The target was bacteriohemerythrin from Pseudomonadota.

Target sequence: MAYMEWTRDLESGITVIDTQHKRIIEFINELHDACQTQNADETSHVMEGLLNYTVTHFEFEEALQERAGYPYLKAHRRIHEIFMKKVAEIRTRSAKGEDVAPELLTLLKGWLASHIKGEDRDYVETVRKITDSDDQEVSGWLNTLLTRFAT

Starting minibinder sequence: MLSKSEKYWIRAFFLLLMFGDDDEEIFDVFYDFHRELHGGKDLSDEQREEAEQIIREQRRIFREKSGNLSPEEAQEKYYPEFEKAFKKLIEKYR

Co-folded model of the target and the binder:
Amino acid sequence: MAYMEWTRDLESGITVIDTQHKRIIEFINELHDACQTQNADETSHVMEGLLNYTVTHFEFEEALQERAGYPYLKAHRRIHEIFMKKVAEIRTRSAKGEDVAPELLTLLKGWLASHIKGEDRDYVETVRKITDSDDQEVSGWLNTLLTRFAT
Amino acid sequence: MLSKSEKYWIRAFFLLLMFGDDDEEIFDVFYDFHRELHGGKDLSDEQREEAEQIIREQRRIFREKSGNLSPEEAQEKYYPEFEKAFKKLIEKYR
């Protein structure tokens, strides 16, 4: 049984967003497994990968919302900033030698599920104007964005 | 009755309670929310004082009820009560 499971109630229905959320959950499970082996180097490596991917995901999500004209983008961005401030605090403690991975796992599991479920209905319809578009200019922009955040 | 967007913002406020940071961040987020709903219009000084008192009380209640709970447990157990309290706050300044 995985530490955090992907369930249908997490699905937004936007393929690229669901893929990114699944990837974050994979990172969370990898971090949990690394903690169980007590391998400090692996734990630190996975933790940094998770945090970097989360920032990338937030930036991608916000870019879609901005292009689509989502009226609550400012609020959504603010929520991401609040979370990333907590992440920065955790990173600082980790750099000082504290074992922060259990705290980070608990925080992410509790927060991420709530965040994903809370976002899906309000911005999903708006963002679909971009992701489902037949317009060549829109699909070209999206492909450029996907290339920018693919790595 | 809360709109989808209002429910989303209440979830954001609850996130701030879980992180345990100071009250000022919650106040700033509430002011941004209010401005978005009202075309950039700020709360009056009296309304700010009232909102801050309510938010401080909700944070105090959260700390008392959730002290030893995981974030998942705290959300499951306390979130409905928090939503009701913040609904009153949102309705007060609508």
């Amino acid at each position: 049984m995985a530490y955090m499971e992907w369930t249908r109630d997490l699905e937004s229905g936007i393929t690229v967003i669901d893929t990114q959320h699944k990837r974050i959950i994979e990172f969370i499970n990898e971090l949990h497994d690394a903690c169980q082996t007590q391998n400090a180097d692996e734990t630190s490596h996975v933790m940094e990968g998770l945090l970097n991917y989360t920032v990338t995901h937030f930036e991608f999500e916000e870019a879609l919302q901005e292009r689509a004209g989502y009226p609550y983008l400012k609020a959504h961005r603010r929520i991401h900033e609040i979370f990333m401030k907590k992440v920065a605090e955790i990173r600082t403690r980790s750099a000082k030698g504290e074992d922060v991975a259990p705290e980070l796992l608990t925080l992410l599991k509790g927060w991420l599920a709530s965040h994903i479920k809370g976002e899906d209905r309000d911005y999903v319809e708006t963002v679909r104007k971009i992701t489902d578009s037949d317009d060549q200019e829109v699909s070209g922009w999206l492909n450029t964005l996907l290339t920018r955040f693919a790595t | 009755m809360l709109s989808k967007s209002e429910k989303y913002w209440i979830r954001a406020f609850f996130l701030l309670l879980m992180f345990g940071d100071d009250d000022e961040e919650i106040f700033d987020v509430f002011y941004d929310f209010h401005r978005e709903l009202h075309g950039g219009k700020d709360l009056s000084d009296e309304q700010r004082e009232e909102a801050e008192q309510i938010i401080r009380e909700q944070r105090r209640i959260f700390r008392e009820k959730s002290g030893n709970l995981s974030p998942e447990e705290a959300q499951e157990k306390y979130y409905p009560e928090f939503e009701k309290a913040f609904k009153k706050l949102i309705e007060k300044y609508r």

All structures and outcomes described here were computed, not measured.

The first candidate, Y8N/P71R, ranked far below the starting binder, which remained the template. In the binder's first helix, Tyr8 had hydrogen-bonded to target His76 and packed against His76, Ile79 and Glu119, while Pro71, in the fourth helix, only grazed the target. No reliable pose emerged, so neither substitution could be singled out.

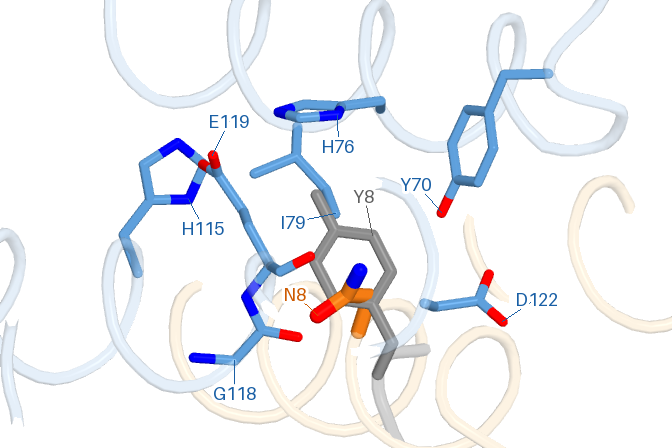
Y8N is shown near target His76, Ile79 and Glu119, with the old side chain gray, the new one orange and target residues blue. Dashes in these pictures mark polar contacts in a single prediction; the text counts only contacts that most of the models share.

L15P, in the first helix, was predicted to be neutral and was not kept. Leu15 had rested against target Ile79, whereas proline, which tends to distort helices, made no consistent contact. The pose shifted, and a new salt bridge from binder Asp21 to target Lys86 may have offset the packing lost at binder positions 15, 19 and 72.

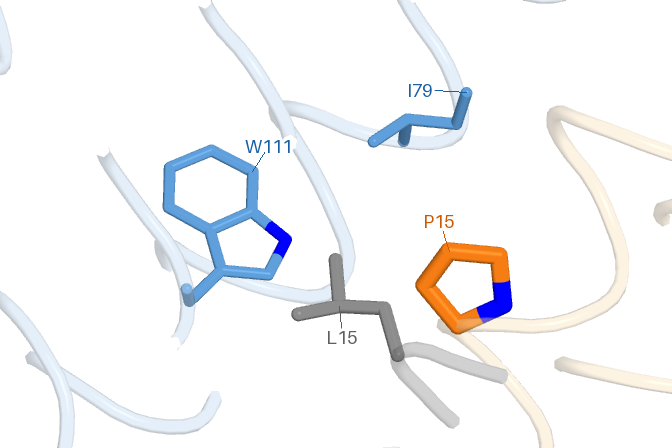
L15P is shown with target Ile79 and Trp111.

K4L/Y8V/D28S ranked lower than the template. Leu4 gained packing against target Tyr72 and Asp122, and position 28, in the second helix, remained marginal. Val8, however, touched only target Ala75, suggesting that this short, branched side chain could not replace the reach of tyrosine.

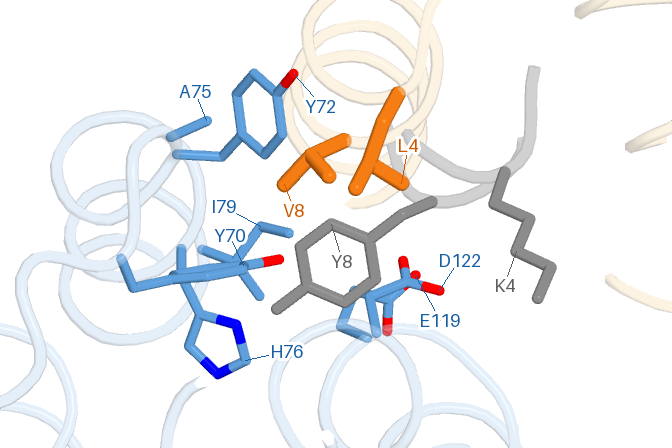
Y8V and K4L are shown with target Tyr72, Ala75, His76, Ile79, Glu119 and Asp122.

E36Y was predicted to impair binding severely. Glu36, in the second helix, had only brushed target Lys74, yet tyrosine left the complex without a dependable pose. So faint a contact did not explain the loss, although an acid may suit the nearby lysine better than a bulky ring does.

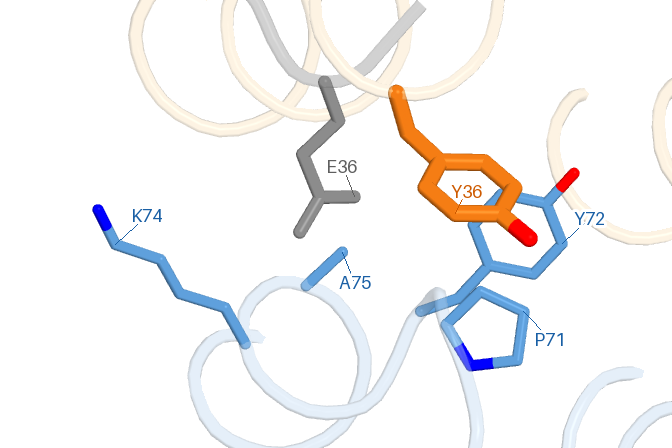
E36Y is shown with target Tyr72, Lys74 and Ala75.

With E25N, the modelled interaction was essentially unchanged, and the template stood. Glu25, in the second helix, had packed against target Lys85 and formed a salt bridge with it. Asparagine kept a hydrogen bond to that lysine, and the backbone of binder Phe19 gained one to target Lys86, so the charge appeared dispensable here.

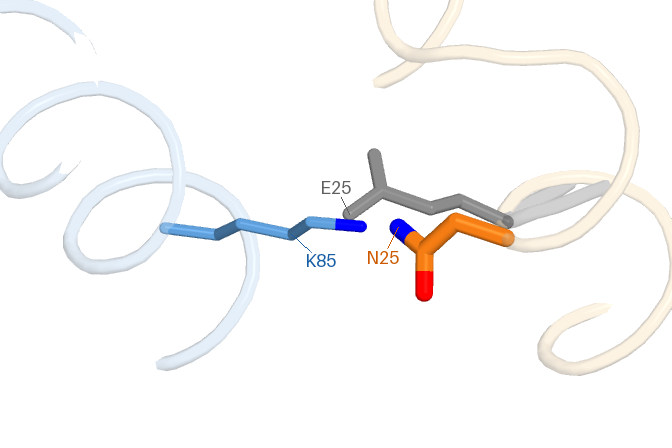
E25N is shown with target Lys85.

K4D/D28G was predicted to be deleterious. Lys4 and Asp28 had only skimmed target Asp122 and Arg78, respectively, so the contacts explained little. Both substitutions removed a charge complementary to its target neighbor, and glycine may also have loosened the second helix.

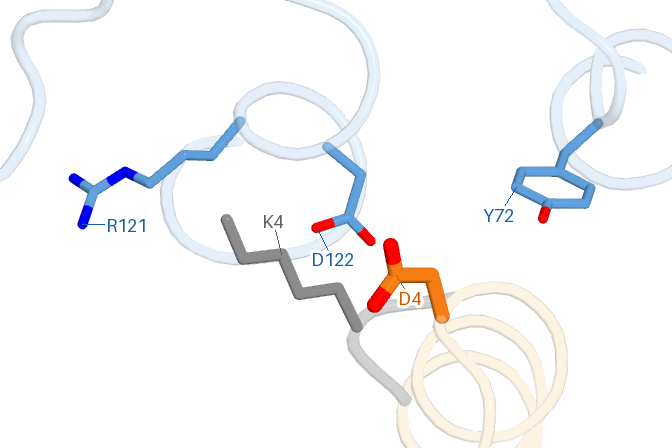
K4D is shown with target Tyr72, Arg121 and Asp122.

R11V/E36Y ranked far lower and gave no trustworthy pose. Valine could not reproduce the hydrogen bond from Arg11, in the first helix, to the backbone of target Ser114. Because E36Y alone had been so damaging, however, the cost of R11V remained unknown.

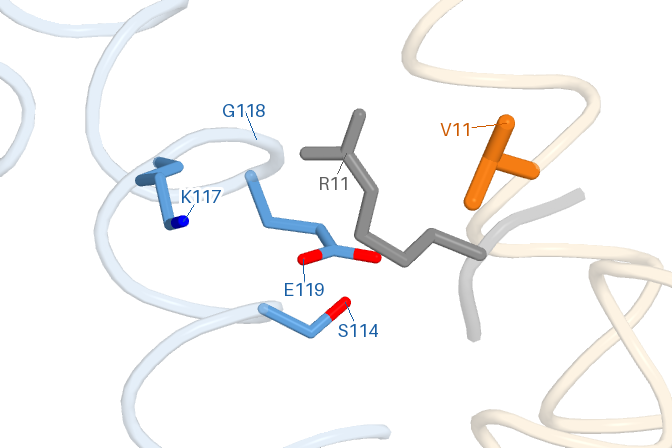
R11V is shown with target Ser114, Lys117 and Glu119.

K4E/E36F was predicted to bind much more weakly, and its pose was also uncertain. Glu4 put an acid where lysine had approached target Asp122, while Phe36 again replaced the acid near target Lys74 with a ring. The result echoed E36Y, although either substitution could have contributed.

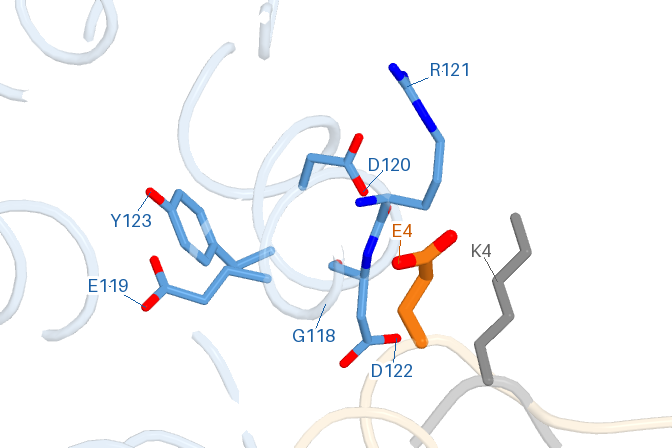
K4E is shown with target Glu119, Arg121 and Asp122.

A12L/E25Q/D32H fell far below the template, with no convincing pose. Ala12, in the first helix, had fitted against target Ile79, where leucine may have been too large. The other substitutions removed the acids that formed salt bridges to target Lys85 and Arg78. Since E25N had been tolerated, positions 12 and 32 were the likelier causes.

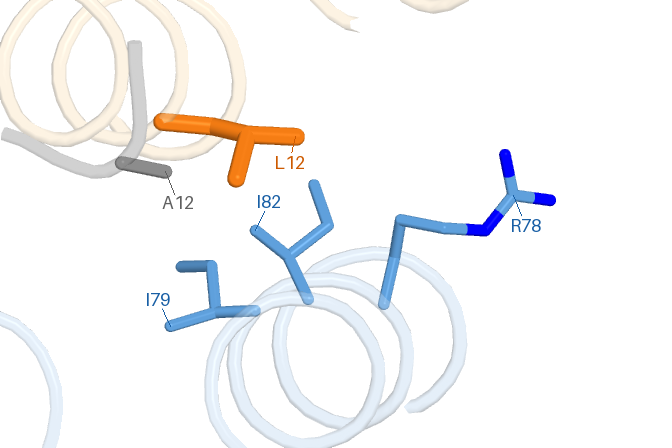
A12L is shown with target Arg78, Ile79 and Ile82.

D32E/L37H/Q75E was predicted to bind much more tightly and became the template. Glu32 preserved the salt bridge to target Arg78, Glu75 in the fourth helix preserved the hydrogen bond to target Ser114, and position 37 still made no lasting contact. The visible gain was at binder Glu36, which now packed against target Lys74 and formed a salt bridge. The longer acid at 32 may have let the second helix settle more favorably, but the three effects were not separated.

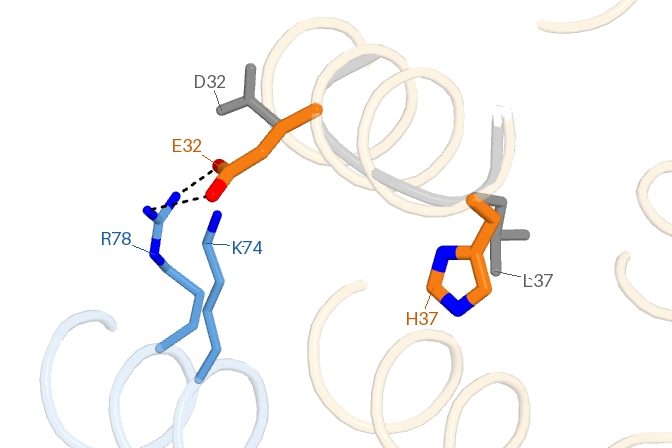
D32E and L37H are shown with target Lys74 and Arg78.

A12E was predicted to impair binding. Alanine had lightly touched target Ile79 and Ile82, whereas glutamate packed against Arg78 and Ile82 and paired with the arginine's charge. Meanwhile, binder Lys4 lost its salt bridge to target Asp122, and binder Trp9 and Glu36 lost packing. The larger side chain apparently gained its contacts at the expense of the surrounding fit.

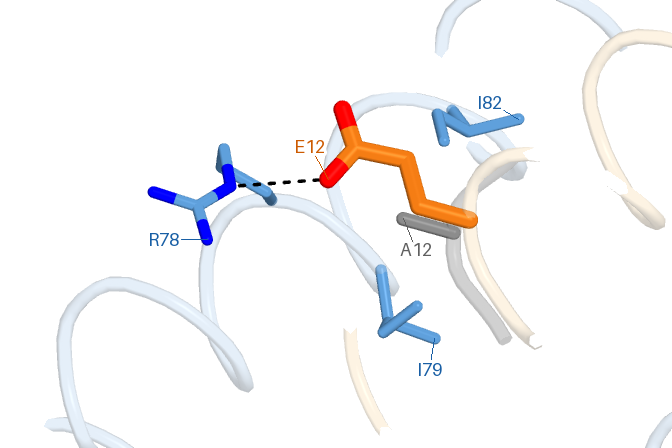
A12E is shown with target Arg78, Ile79 and Ile82.

K4F/E32D ranked lower. Phe4 still lay against target Tyr72 but could not make the salt bridge from Lys4 to target Asp122. Asp32 retained its bridge to target Arg78, while binder Phe19 lost contact with target Phe83. Either the missing positive charge or the shorter acid could have been responsible.

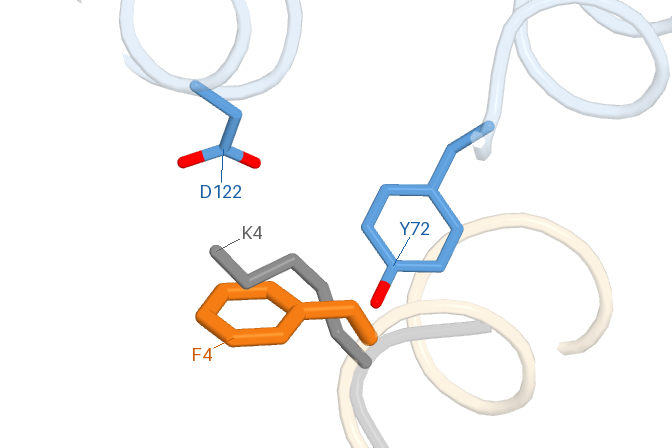
K4F is shown with target Tyr72 and Asp122.

With R11F/L15M/E32M, the modelled interaction became much weaker. Met15 reached beyond target Ile79 to Ile82, Phe83 and Trp111. However, Phe11 gave up the arginine's hydrogen bond to target Ser114 and salt bridge to Glu119, Met32 lost the bridge to target Arg78, and binder Tyr8 and Phe19 lost some packing. Added hydrophobic contact seemingly could not compensate.

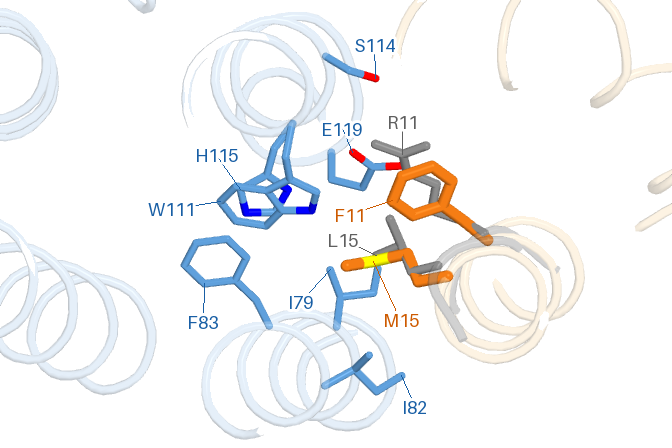
R11F and L15M are shown with target Ile79, Ile82, Phe83, Trp111, Ser114 and Glu119.

F19R/E25D was predicted to be strongly deleterious. Phe19, in the first helix, had nestled among target Ile82, Phe83, Lys86, Leu107 and Trp111, but arginine retained only Trp111. Asp25 still formed a salt bridge to target Lys85, so the likelier problem was a positive charge in a largely hydrophobic patch bordered by lysine.

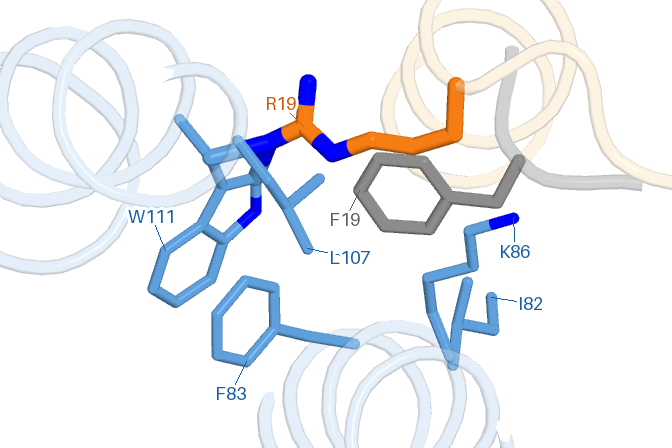
F19R is shown with target Ile82, Phe83, Lys86, Leu107 and Trp111.

F19L/P71M was predicted to improve binding and was carried forward. Leu19 kept contact with target Phe83, Lys86 and Leu107 but gave up Ile82 and Trp111. Met71, unlike the proline, packed against Trp111, and binder Leu15 picked up Ile82. The patch was now shared among several nonpolar side chains, which may have fitted it better, though neither substitution was tested alone.

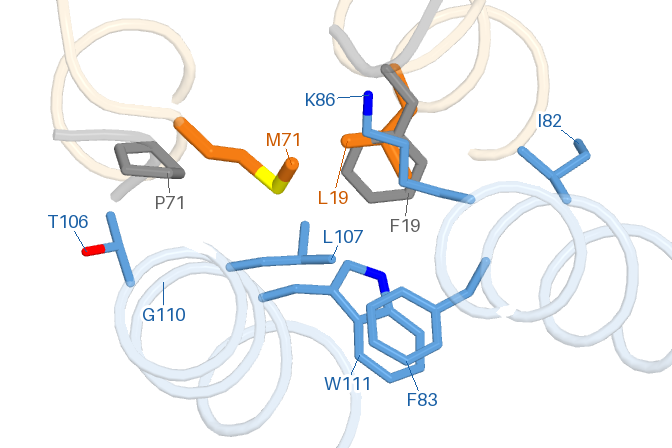
F19L and P71M are shown with target Ile82, Phe83, Lys86, Leu107 and Trp111.

Y8L ranked higher and became the template. Tyr8 had hydrogen-bonded to target Tyr70, His76 and the Glu119 backbone amid extensive packing, whereas leucine simply lay against Tyr72 and Glu119. Fewer contacts did not explain the gain. Leucine may have fitted with less crowding while reaching farther than valine, and it favors a helix more than valine or asparagine does.

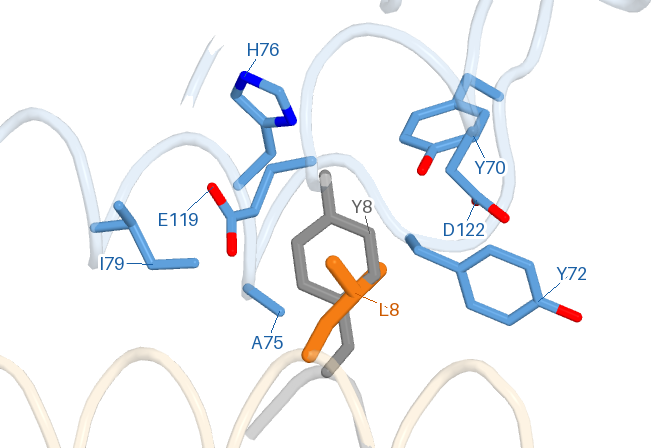
Y8L is shown with target Tyr70, Tyr72, His76 and Glu119.

L15S/L16A was predicted to be beneficial and was adopted. Both leucines, in the first helix, had packed against target Ile82, and Leu15 also against Trp111. Ser15 kept the Ile82 contact, while Ala16 hardly reached it. Binder Ala12 and Leu19 gained packing on target Ile79 and Ile82, respectively, and binder Glu25 gained a salt bridge to target Arg78, although Leu19 and Glu25 each lost a lysine contact. Together, the smaller side chains may have let the helices sit closer.

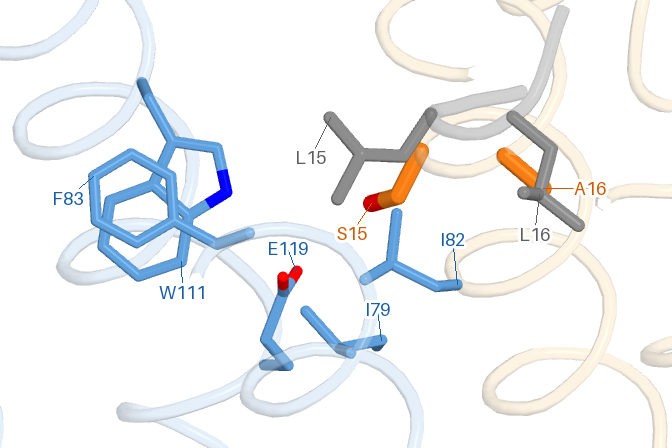
L15S and L16A are shown with target Ile79, Ile82 and Trp111.

E36D was predicted to be neutral, so the template retained glutamate. Aspartate lost the packing against target Lys74 but kept the salt bridge. Alongside the aromatic substitutions, this suggested that charge mattered more than reach at this position.

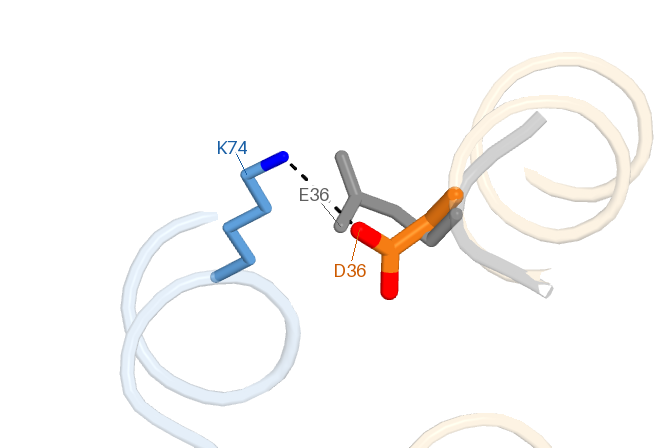
E36D is shown with target Lys74.

The best design carried Y8L/L15S/L16A/F19L/D32E/L37H/P71M/Q75E. It ranked far above the starting binder, and its interface was predicted with confidence.

Final sequence: MLSKSEKLWIRAFFSALMLGDDDEEIFDVFYEFHREHHGGKDLSDEQREEAEQIIREQRRIFREKSGNLSMEEAEEKYYPEFEKAFKKLIEKYR

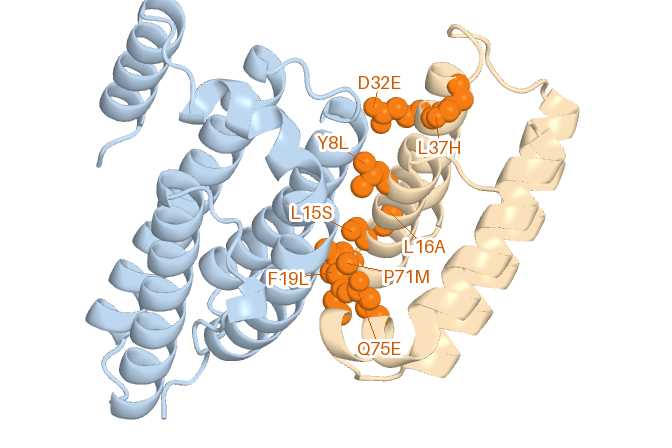
The final complex is shown with the target pale blue, the binder pale orange and side chains that differ from the start as orange spheres.

For this target, the predictions favored a compact, mostly nonpolar center bordered by complementary charges. On the binder's first helix, that meant leucine at 8 against target Tyr72 and Glu119, Trp9 over target Ala75, and small side chains at 12, 15 and 16 facing target Ile79 and Ile82. Leu19 and Met71, favored as a pair, covered target Phe83 and Trp111.

Around this center, the predictions favored binder acids at 32 and 36 opposite target Arg78 and Lys74, and an acid or asparagine at 25 opposite target Lys85. Binder Lys4 and Arg11 complemented target Asp122 and Glu119, while Arg11 and Glu75 hydrogen-bonded to target Ser114.

The clearest substitutions to avoid were tyrosine at 36 and glutamate at 12, each deleterious alone in the predictions. Evidence from combined substitutions also argued against phenylalanine at 36, leucine at 12, arginine at 19, asparagine or valine at 8, and removing the charges at 4, 11 or 32.